# Fitting a helical minibinder to an acyl carrier protein

The site on this acyl carrier protein from Streptosporangiales posed a mixed chemical problem. Exposed leucines and other small nonpolar side chains lay among acidic residues, serines, an arginine and a histidine. A binder had to cover the greasy surface without stranding the polar groups around it.

Target sequence: MSGPVDVERVVHQIICDILGQTPDELGTEQPLAAHGWDSLASLEGLAVLESELGVALDLRAFHAAHTVRQMADLVAGELTLKANTR

Starting binder, 94 residues: PSKEEEKKIFEEKLSIVFEFQYEEVIAEFNEDNGEYEEDFFIDEEVLEEFEEEAEEVLEEWVENNEDLVSFAKKARGILKRFRAKLEKLIAKKQ

Predicted starting complex, target first:
Amino acid sequence: MSGPVDVERVVHQIICDILGQTPDELGTEQPLAAHGWDSLASLEGLAVLESELGVALDLRAFHAAHTVRQMADLVAGELTLKANTR
Amino acid sequence: PSKEEEKKIFEEKLSIVFEFQYEEVIAEFNEDNGEYEEDFFIDEEVLEEFEEEAEEVLEEWVENNEDLVSFAKKARGILKRFRAKLEKLIAKKQ
Repeated sequence: MSGPVDVERVVHQIICDILGQTPDELGTEQPLAAHGWDSLASLEGLAVLESELGVALDLRAFHAAHTVRQMADLVAGELTLKANTR
Repeated sequence: PSKEEEKKIFEEKLSIVFEFQYEEVIAEFNEDNGEYEEDFFIDEEVLEEFEEEAEEVLEEWVENNEDLVSFAKKARGILKRFRAKLEKLIAKKQ
């Protein structure tokens, strides 16, 4: 099982759901701001990701991410830290 | 964490989102008007109104034992109202 690929797919779908778009409409390297992503979306996205994946995310860092791939990198990093802590 | 610690964490998240809303409104203003941004100041009265409404929502959230996802959805309405107030204040300062 490829962990990084699975994390990106999960994050991609959640972000698309928040934007009301399909994965075909939003590429993982496309700027989220061009698709209407704002700070309200970041608050909701952070909440859903923390709930679904059991991670703690920093809101400032999460909102600073420009793309789904960058958000997925943050999530993957937190999942790695979570696994190593326990 | 205790309910009081969770409330403080959510209060901090809401404050951070308000800060981002302020930055977004200024960026949109500069983009629409084609002007260089100088130091814009948000009226302290608007900040105080936001803090008062946010506290009411946080109190309700704690009383109802809501999770962060539910809170984020309820906060959307308050944050949209404050964004509209910010837009009017920035336009008025022109």

The binder faced the site with its first and third helices. Each step applied edits to the current lead, the best design up to that point, and only improvements were carried forward. All structures and binding effects here came from a structure prediction model, so they are presumably reasonable estimates but were never measured.

## 1. Positions 21 and 24

Aspartate went in place of both Gln21 and Glu24 in the binder's first helix. Each had hydrogen-bonded to target Ser39, and Glu24 also reached its backbone while lying near target Asp38.

The variant scored far below the starting design and had no reliable pose. Shorter side chains may have fallen short of the serine while adding negative charge beside Asp38.

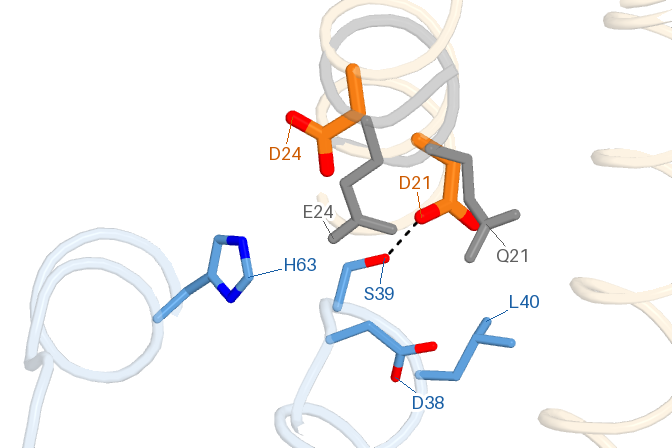
Aspartate in place of Gln21 and Glu24 near target Asp38, Ser39 and Leu40, with old side chains gray, new ones orange and target residues blue. Dashes in these pictures mark polar contacts in a single prediction; the text follows the consensus of the predictions, so the two can differ.

## 2. Positions 19, 20, 24 and 69

The binder received leucine in place of Glu19, tyrosine in place of Phe20, aspartate in place of Glu24 and methionine in place of Val69. On the target, Glu19 had paired with Arg60, Phe20 had rested against Ser39, Arg60 and His63, Glu24 had bonded to Ser39, and Val69 had touched Ala47 and Val48.

Predicted binding was much weaker. The model could not place the binder with confidence, and although Asp24 had recurred, any of the edits could have contributed.

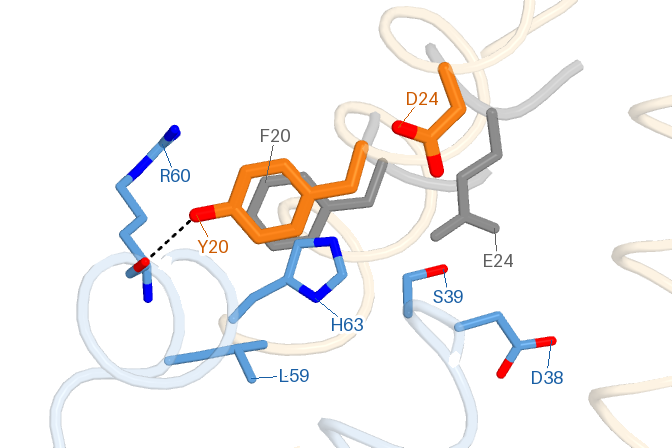
Tyrosine in place of Phe20 and aspartate in place of Glu24, with target Asp38, Ser39, Arg60 and His63.

## 3. Positions 20, 24 and 79

This step put leucine in place of Phe20 and aspartate in place of Glu24, both neighbors of target Ser39. It also put arginine in place of Leu79, which had covered target Leu40 from the third helix.

Predicted affinity was lower, and the pose was uncertain. Losing an aromatic face, shortening the acid and setting a charge against a leucine were all plausible costs.

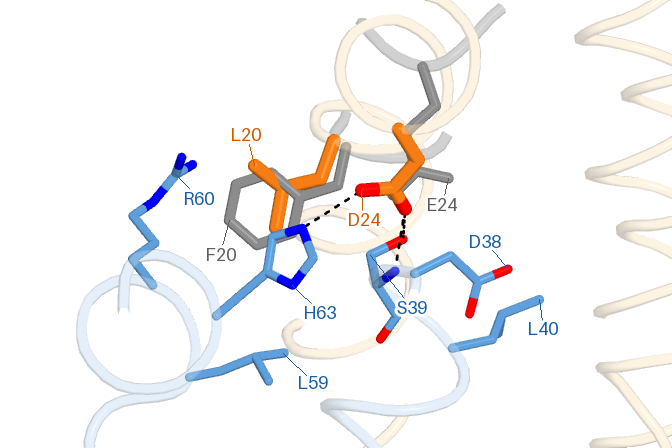
Leucine in place of Phe20 and aspartate in place of Glu24, with target Ser39, Leu40, Arg60 and His63.

## 4. Positions 24 and 79

Proline in place of Glu24 altered the binder's hydrogen-bond partner for target Ser39, and glutamate in place of Leu79 altered its contact with target Leu40.

The result scored far below the current lead, with no dependable binding geometry. Proline tends to disrupt helices and cannot supply those hydrogen bonds, while glutamate probably suited the leucine poorly.

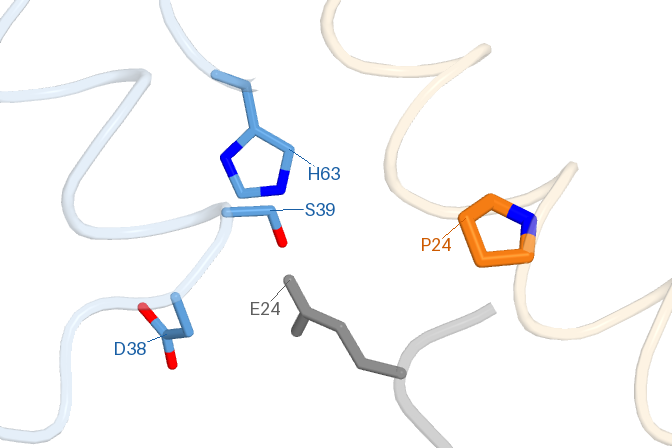
Proline in place of Glu24, overlaid on the earlier design's pose, with target Asp38, Ser39 and His63.

## 5. Positions 13, 16 and 72

The edits were arginine in place of Lys13, leucine in place of Ile16 and tyrosine in place of Ala72. Lys13 had lain across target Leu43, Leu46 and Leu59, Ile16 against Leu59 and Arg60, and Ala72 against Leu43.

Predicted binding was stronger, and this became the current lead. Arg13 stayed on Leu46 and Leu59 while adding a salt bridge to target Glu50 and a hydrogen bond to the backbone of target Leu57. Leu16 kept its predecessor's partners, and Tyr72 extended to target Ala47. Some contacts lapsed, including binder Gln21's bond to Ser39. Arginine's pairing of a greasy stem with a branched polar tip offered a likely, though unisolated, explanation.

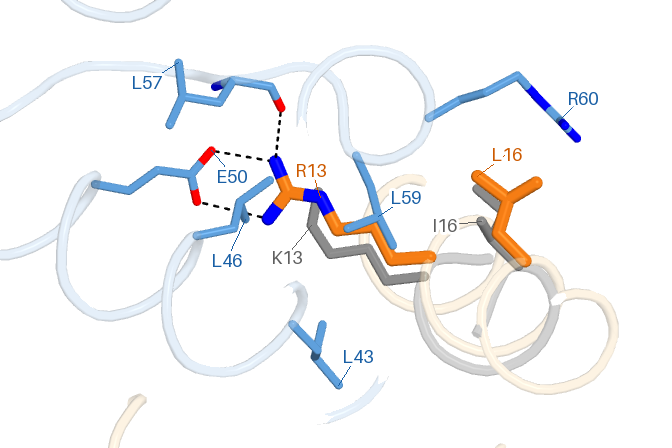
Arginine in place of Lys13 and leucine in place of Ile16, with target Leu46, Glu50, Leu57, Leu59 and Arg60.

## 6. Positions 17, 20 and 79

Tryptophan went in place of Val17, histidine in place of Phe20 and valine in place of Leu79. The old residues had contacted target Leu43, the Ser39/Arg60/His63 patch and Leu40, respectively.

Predicted affinity was far lower, and no trustworthy pose emerged. Tryptophan may have crowded the interface while the other edits reduced nonpolar coverage.

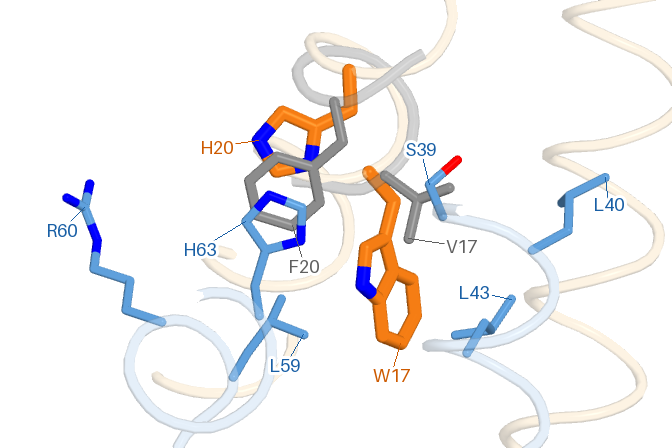
Tryptophan in place of Val17 and histidine in place of Phe20, with target Ser39, Leu43, Arg60 and His63.

## 7. Positions 38 and 76

The binder took arginine in place of Glu38, a loop residue without steady target contact, and lysine in place of Arg76, which by then formed a salt bridge with target Glu44.

This version scored above the current lead and replaced it. Lys76 kept the bridge and Arg38 stayed off the interface, so the contacts did not explain the gain. Making the binder less negative might have helped against an acidic target.

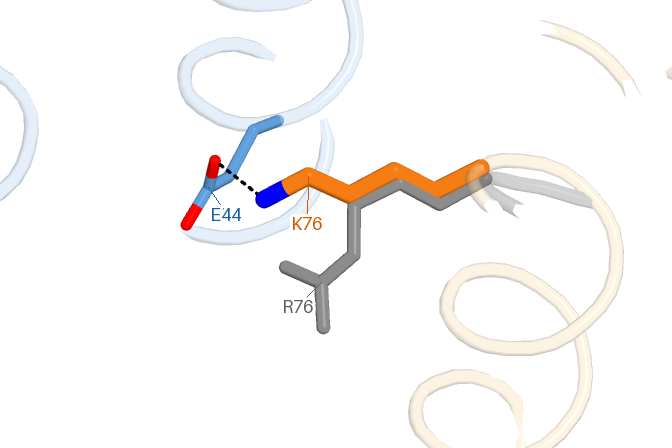
Lysine in place of Arg76, with target Glu44.

## 8. Positions 17 and 21

Threonine went in place of Val17, which had leaned on target Leu43, and lysine in place of Gln21, which had only grazed target Ser39 and Leu40.

The model predicted much weaker binding. Thr17 touched Ser39 and Leu43, and Lys21 formed a salt bridge with target Asp38. A hydroxyl beside Leu43 may have been costly, and the new ion pair evidently did not compensate.

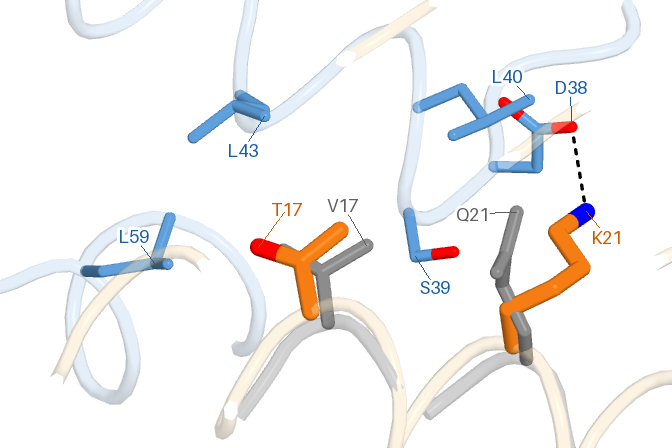
Threonine in place of Val17 and lysine in place of Gln21, with target Asp38, Ser39, Leu40 and Leu43.

## 9. Positions 21 and 65

Lysine in place of Gln21, at the edge of target Ser39 and Leu40, came this time with glycine in place of Asn65, a binder loop residue lacking steady contact.

The pair scored far below the current lead. Lys21 again bridged to target Asp38 and also lay against Leu40, while Gly65 stayed clear. As the edit shared with step 8, lysine was the main suspect, perhaps because its charge lost water beside the leucine.

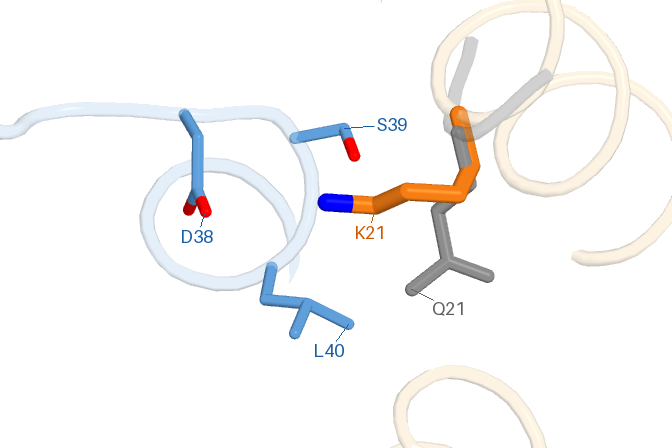
Lysine in place of Gln21, with target Asp38, Ser39 and Leu40.

## 10. Positions 17, 72, 82 and 92

Alanine went in place of Val17, Tyr72 and Lys92, and leucine in place of Phe82. Val17 and Tyr72 had both touched target Leu43, and Tyr72 also Ala47. The other two had no steady partners.

Predicted affinity came out lower. Ala17 scarcely reached the target, Ala72 kept only Leu43, and binder Glu19 lost its bridge to target Arg60. Despite gains at binder Gln21 and Val69, thinner coverage around Leu43 may have mattered more.

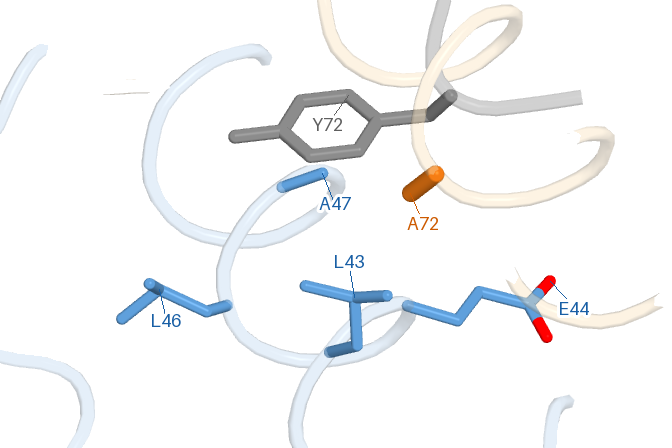
Alanine in place of Tyr72, with target Leu43, Glu44, Leu46 and Ala47.

## 11. Positions 16, 21, 24 and 79

This step put valine in place of Leu16, threonine in place of Glu24, and phenylalanine in place of Gln21 and Leu79. Leu16 had contacted target Leu59 and Arg60, Glu24 had bonded to Ser39, Gln21 had brushed Ser39 and Leu40, and Leu79 had covered Leu40.

Predicted binding was far weaker, with the binder's placement unresolved. Valine and threonine have less reach and favor helices less, but the causes could not be separated.

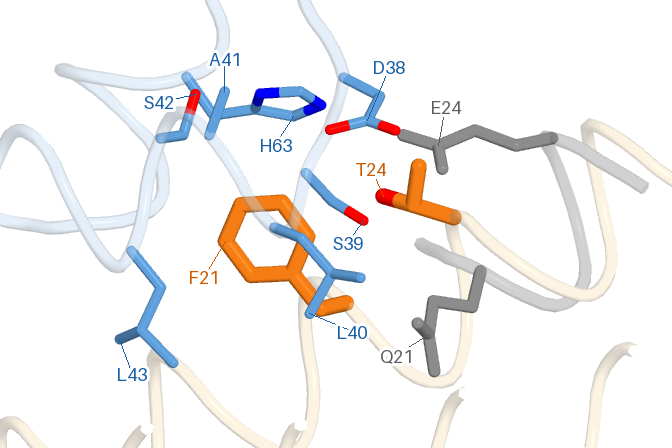
Threonine in place of Glu24 and phenylalanine in place of Gln21, overlaid on the earlier design's pose, with target Asp38, Ser39 and Leu40.

## 12. Positions 10, 65, 72 and 73

The binder received tryptophan in place of Phe10, glycine in place of Asn65, alanine in place of Tyr72 and arginine in place of Lys73. Only Tyr72 had steady contacts, with target Leu43 and Ala47.

Predicted affinity was higher, making this the current lead. Trp10 covered Leu43 and Ala47, which Ala72 only skimmed, and Arg73 formed a salt bridge with target Glu44. Binder Leu14, Val17 and Leu68 gained contacts, though Glu19 lost its bridge. The indole probably took over the tyrosine's role, coverage that step 10 had lacked. Gly65's presence here also strengthened the case against Lys21.

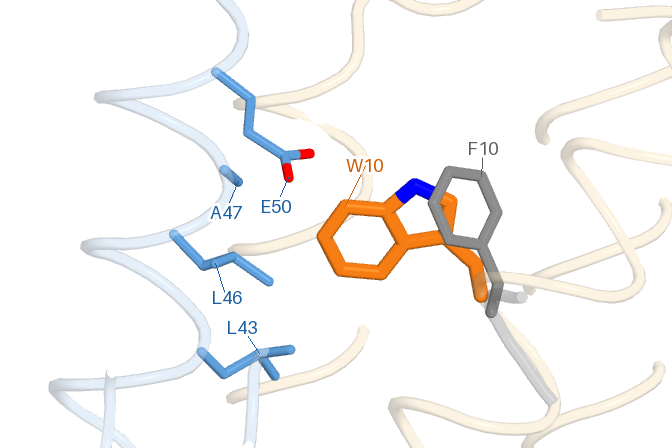
Tryptophan in place of Phe10, with target Leu43, Leu46, Ala47 and Glu50.

## 13. Positions 17, 69 and 79

Tyrosine went in place of Val17 and Val69, and methionine in place of Leu79. Val17 had touched target Ser39 and Leu43, Val69 had touched Val48, and Leu79 had touched Leu40.

The variant scored below the current lead. Tyr17 hydrogen-bonded to target Ser42 and the nearby backbone, Tyr69 bonded to target Glu52, and Met79 shifted to Leu43. However, binder Trp10 and Leu14 left Leu43, and Phe20 left target Arg60, suggesting that the added bulk displaced better packing.

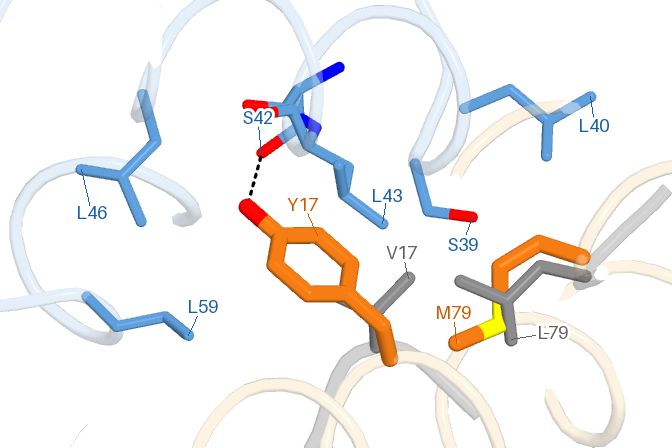
Tyrosine in place of Val17 and methionine in place of Leu79, with target Ser39, Leu40, Ser42 and Leu43.

## 14. Positions 17 and 24

Threonine in place of Val17 accompanied aspartate in place of Glu24. The valine had sat against target Ser39 and Leu43, and the glutamate had packed beside Asp38 and bonded to Ser39.

Binding was predicted to be weaker. Thr17 lost Leu43, and Asp24 made only glancing contact with Ser39, without hydrogen bonds. This fitted a need for a nonpolar group at 17 and glutamate's full reach at 24.

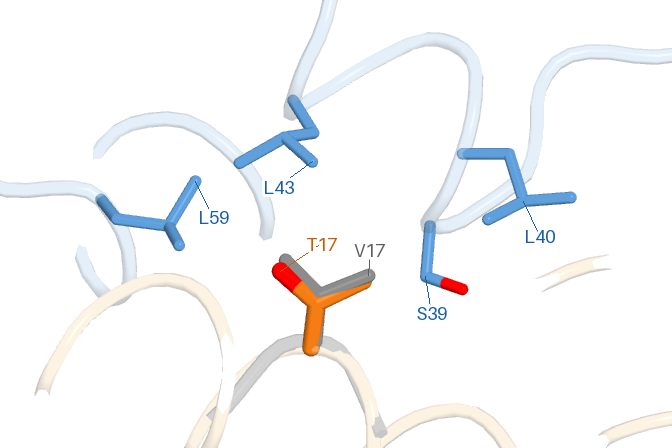
Threonine in place of Val17, with target Ser39, Leu40, Leu43 and Leu59.

## 15. Positions 13, 16 and 68

The edits were methionine in place of Arg13, histidine in place of Leu16 and phenylalanine in place of Leu68. Arg13 had engaged target Leu46, Glu50, Leu57 and Leu59, Leu16 had met Leu59 and Arg60, and Leu68 had touched Ala47.

Predicted affinity was much lower. Met13 and His16 hardly touched the target, and binder Trp10 and Leu14 lost their packing. Phe68 added target Leu46 and binder Glu19 regained its bridge, but these apparently could not offset a loosened first helix.

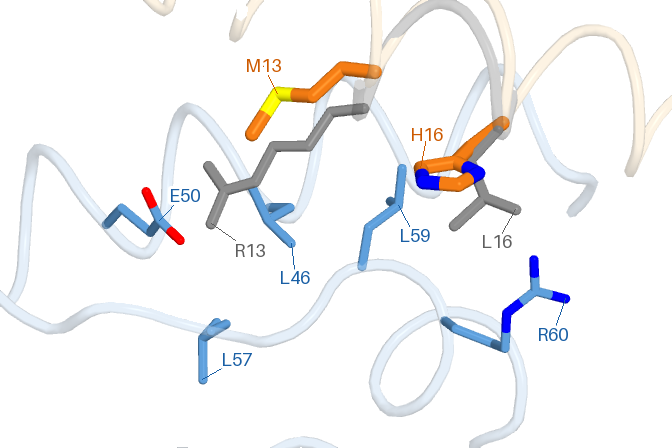
Methionine in place of Arg13 and histidine in place of Leu16, with target Leu46, Glu50, Leu57, Leu59 and Arg60.

## 16. Positions 11, 33 and 68

Arginine went in place of Glu11, tyrosine in place of Asn33 and threonine in place of Leu68. Only Leu68 had a steady partner, target Ala47.

Predicted binding was essentially unchanged, and the current lead stayed. None of the new residues held a contact, so the Leu68 contact appeared dispensable.

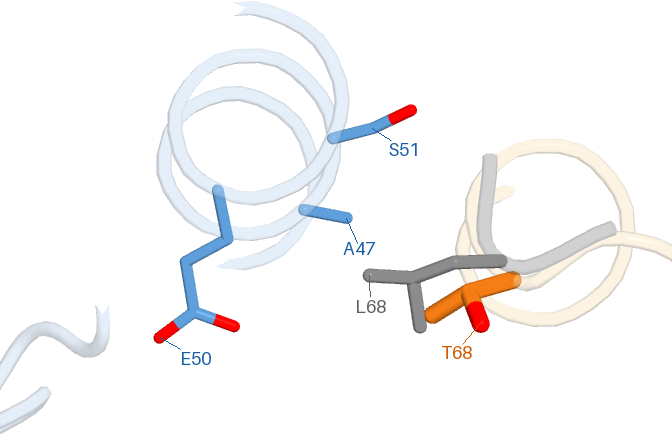
Threonine in place of Leu68, with target Ala47, Glu50 and Ser51.

## The resulting design

The best design came from step 12 and scored far above the start, with a confidently predicted interface. It carried Trp10, Arg13, Leu16, Arg38, Gly65, Arg73 and Lys76, while position 72 had returned to alanine.

Final sequence: PSKEEEKKIWEERLSLVFEFQYEEVIAEFNEDNGEYERDFFIDEEVLEEFEEEAEEVLEEWVENGEDLVSFARKAKGILKRFRAKLEKLIAKKQ

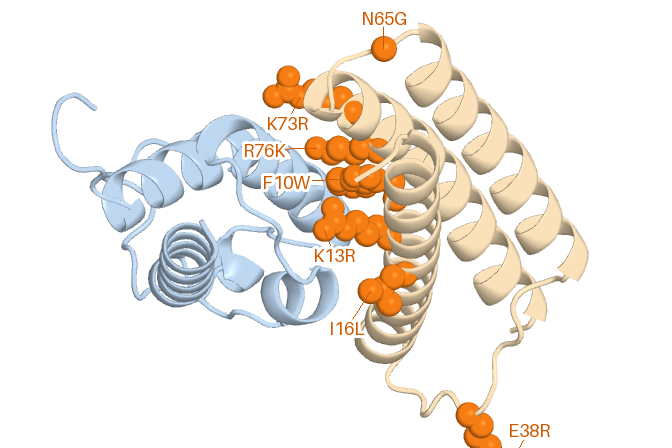
The whole final complex, with the target pale blue, the binder pale orange and side chains that differ from the start as orange spheres.

## What this target wanted

The predictions favored nonpolar cover over the target's leucines: binder Trp10, Leu14 and a compact Val17 on Leu43, Leu16 on Leu59, and Leu79 on Leu40. Binder Phe20 lay across target Ser39, Arg60 and His63.

Around that patch they favored long polar side chains. Binder Arg13 reached target Glu50 and the Leu57 backbone, Arg73 and Lys76 paired with target Glu44, and Glu24 bonded to target Ser39 despite the like charge of nearby Asp38.

They disfavored shortening Glu24, lysine at 21, bulkier, smaller or more polar residues at 17, and replacing Phe20 or Leu79. Since edits always came in groups, these preferences remained inferences. New salt bridges and hydrogen bonds did not by themselves raise predicted affinity, particularly when existing packing was lost.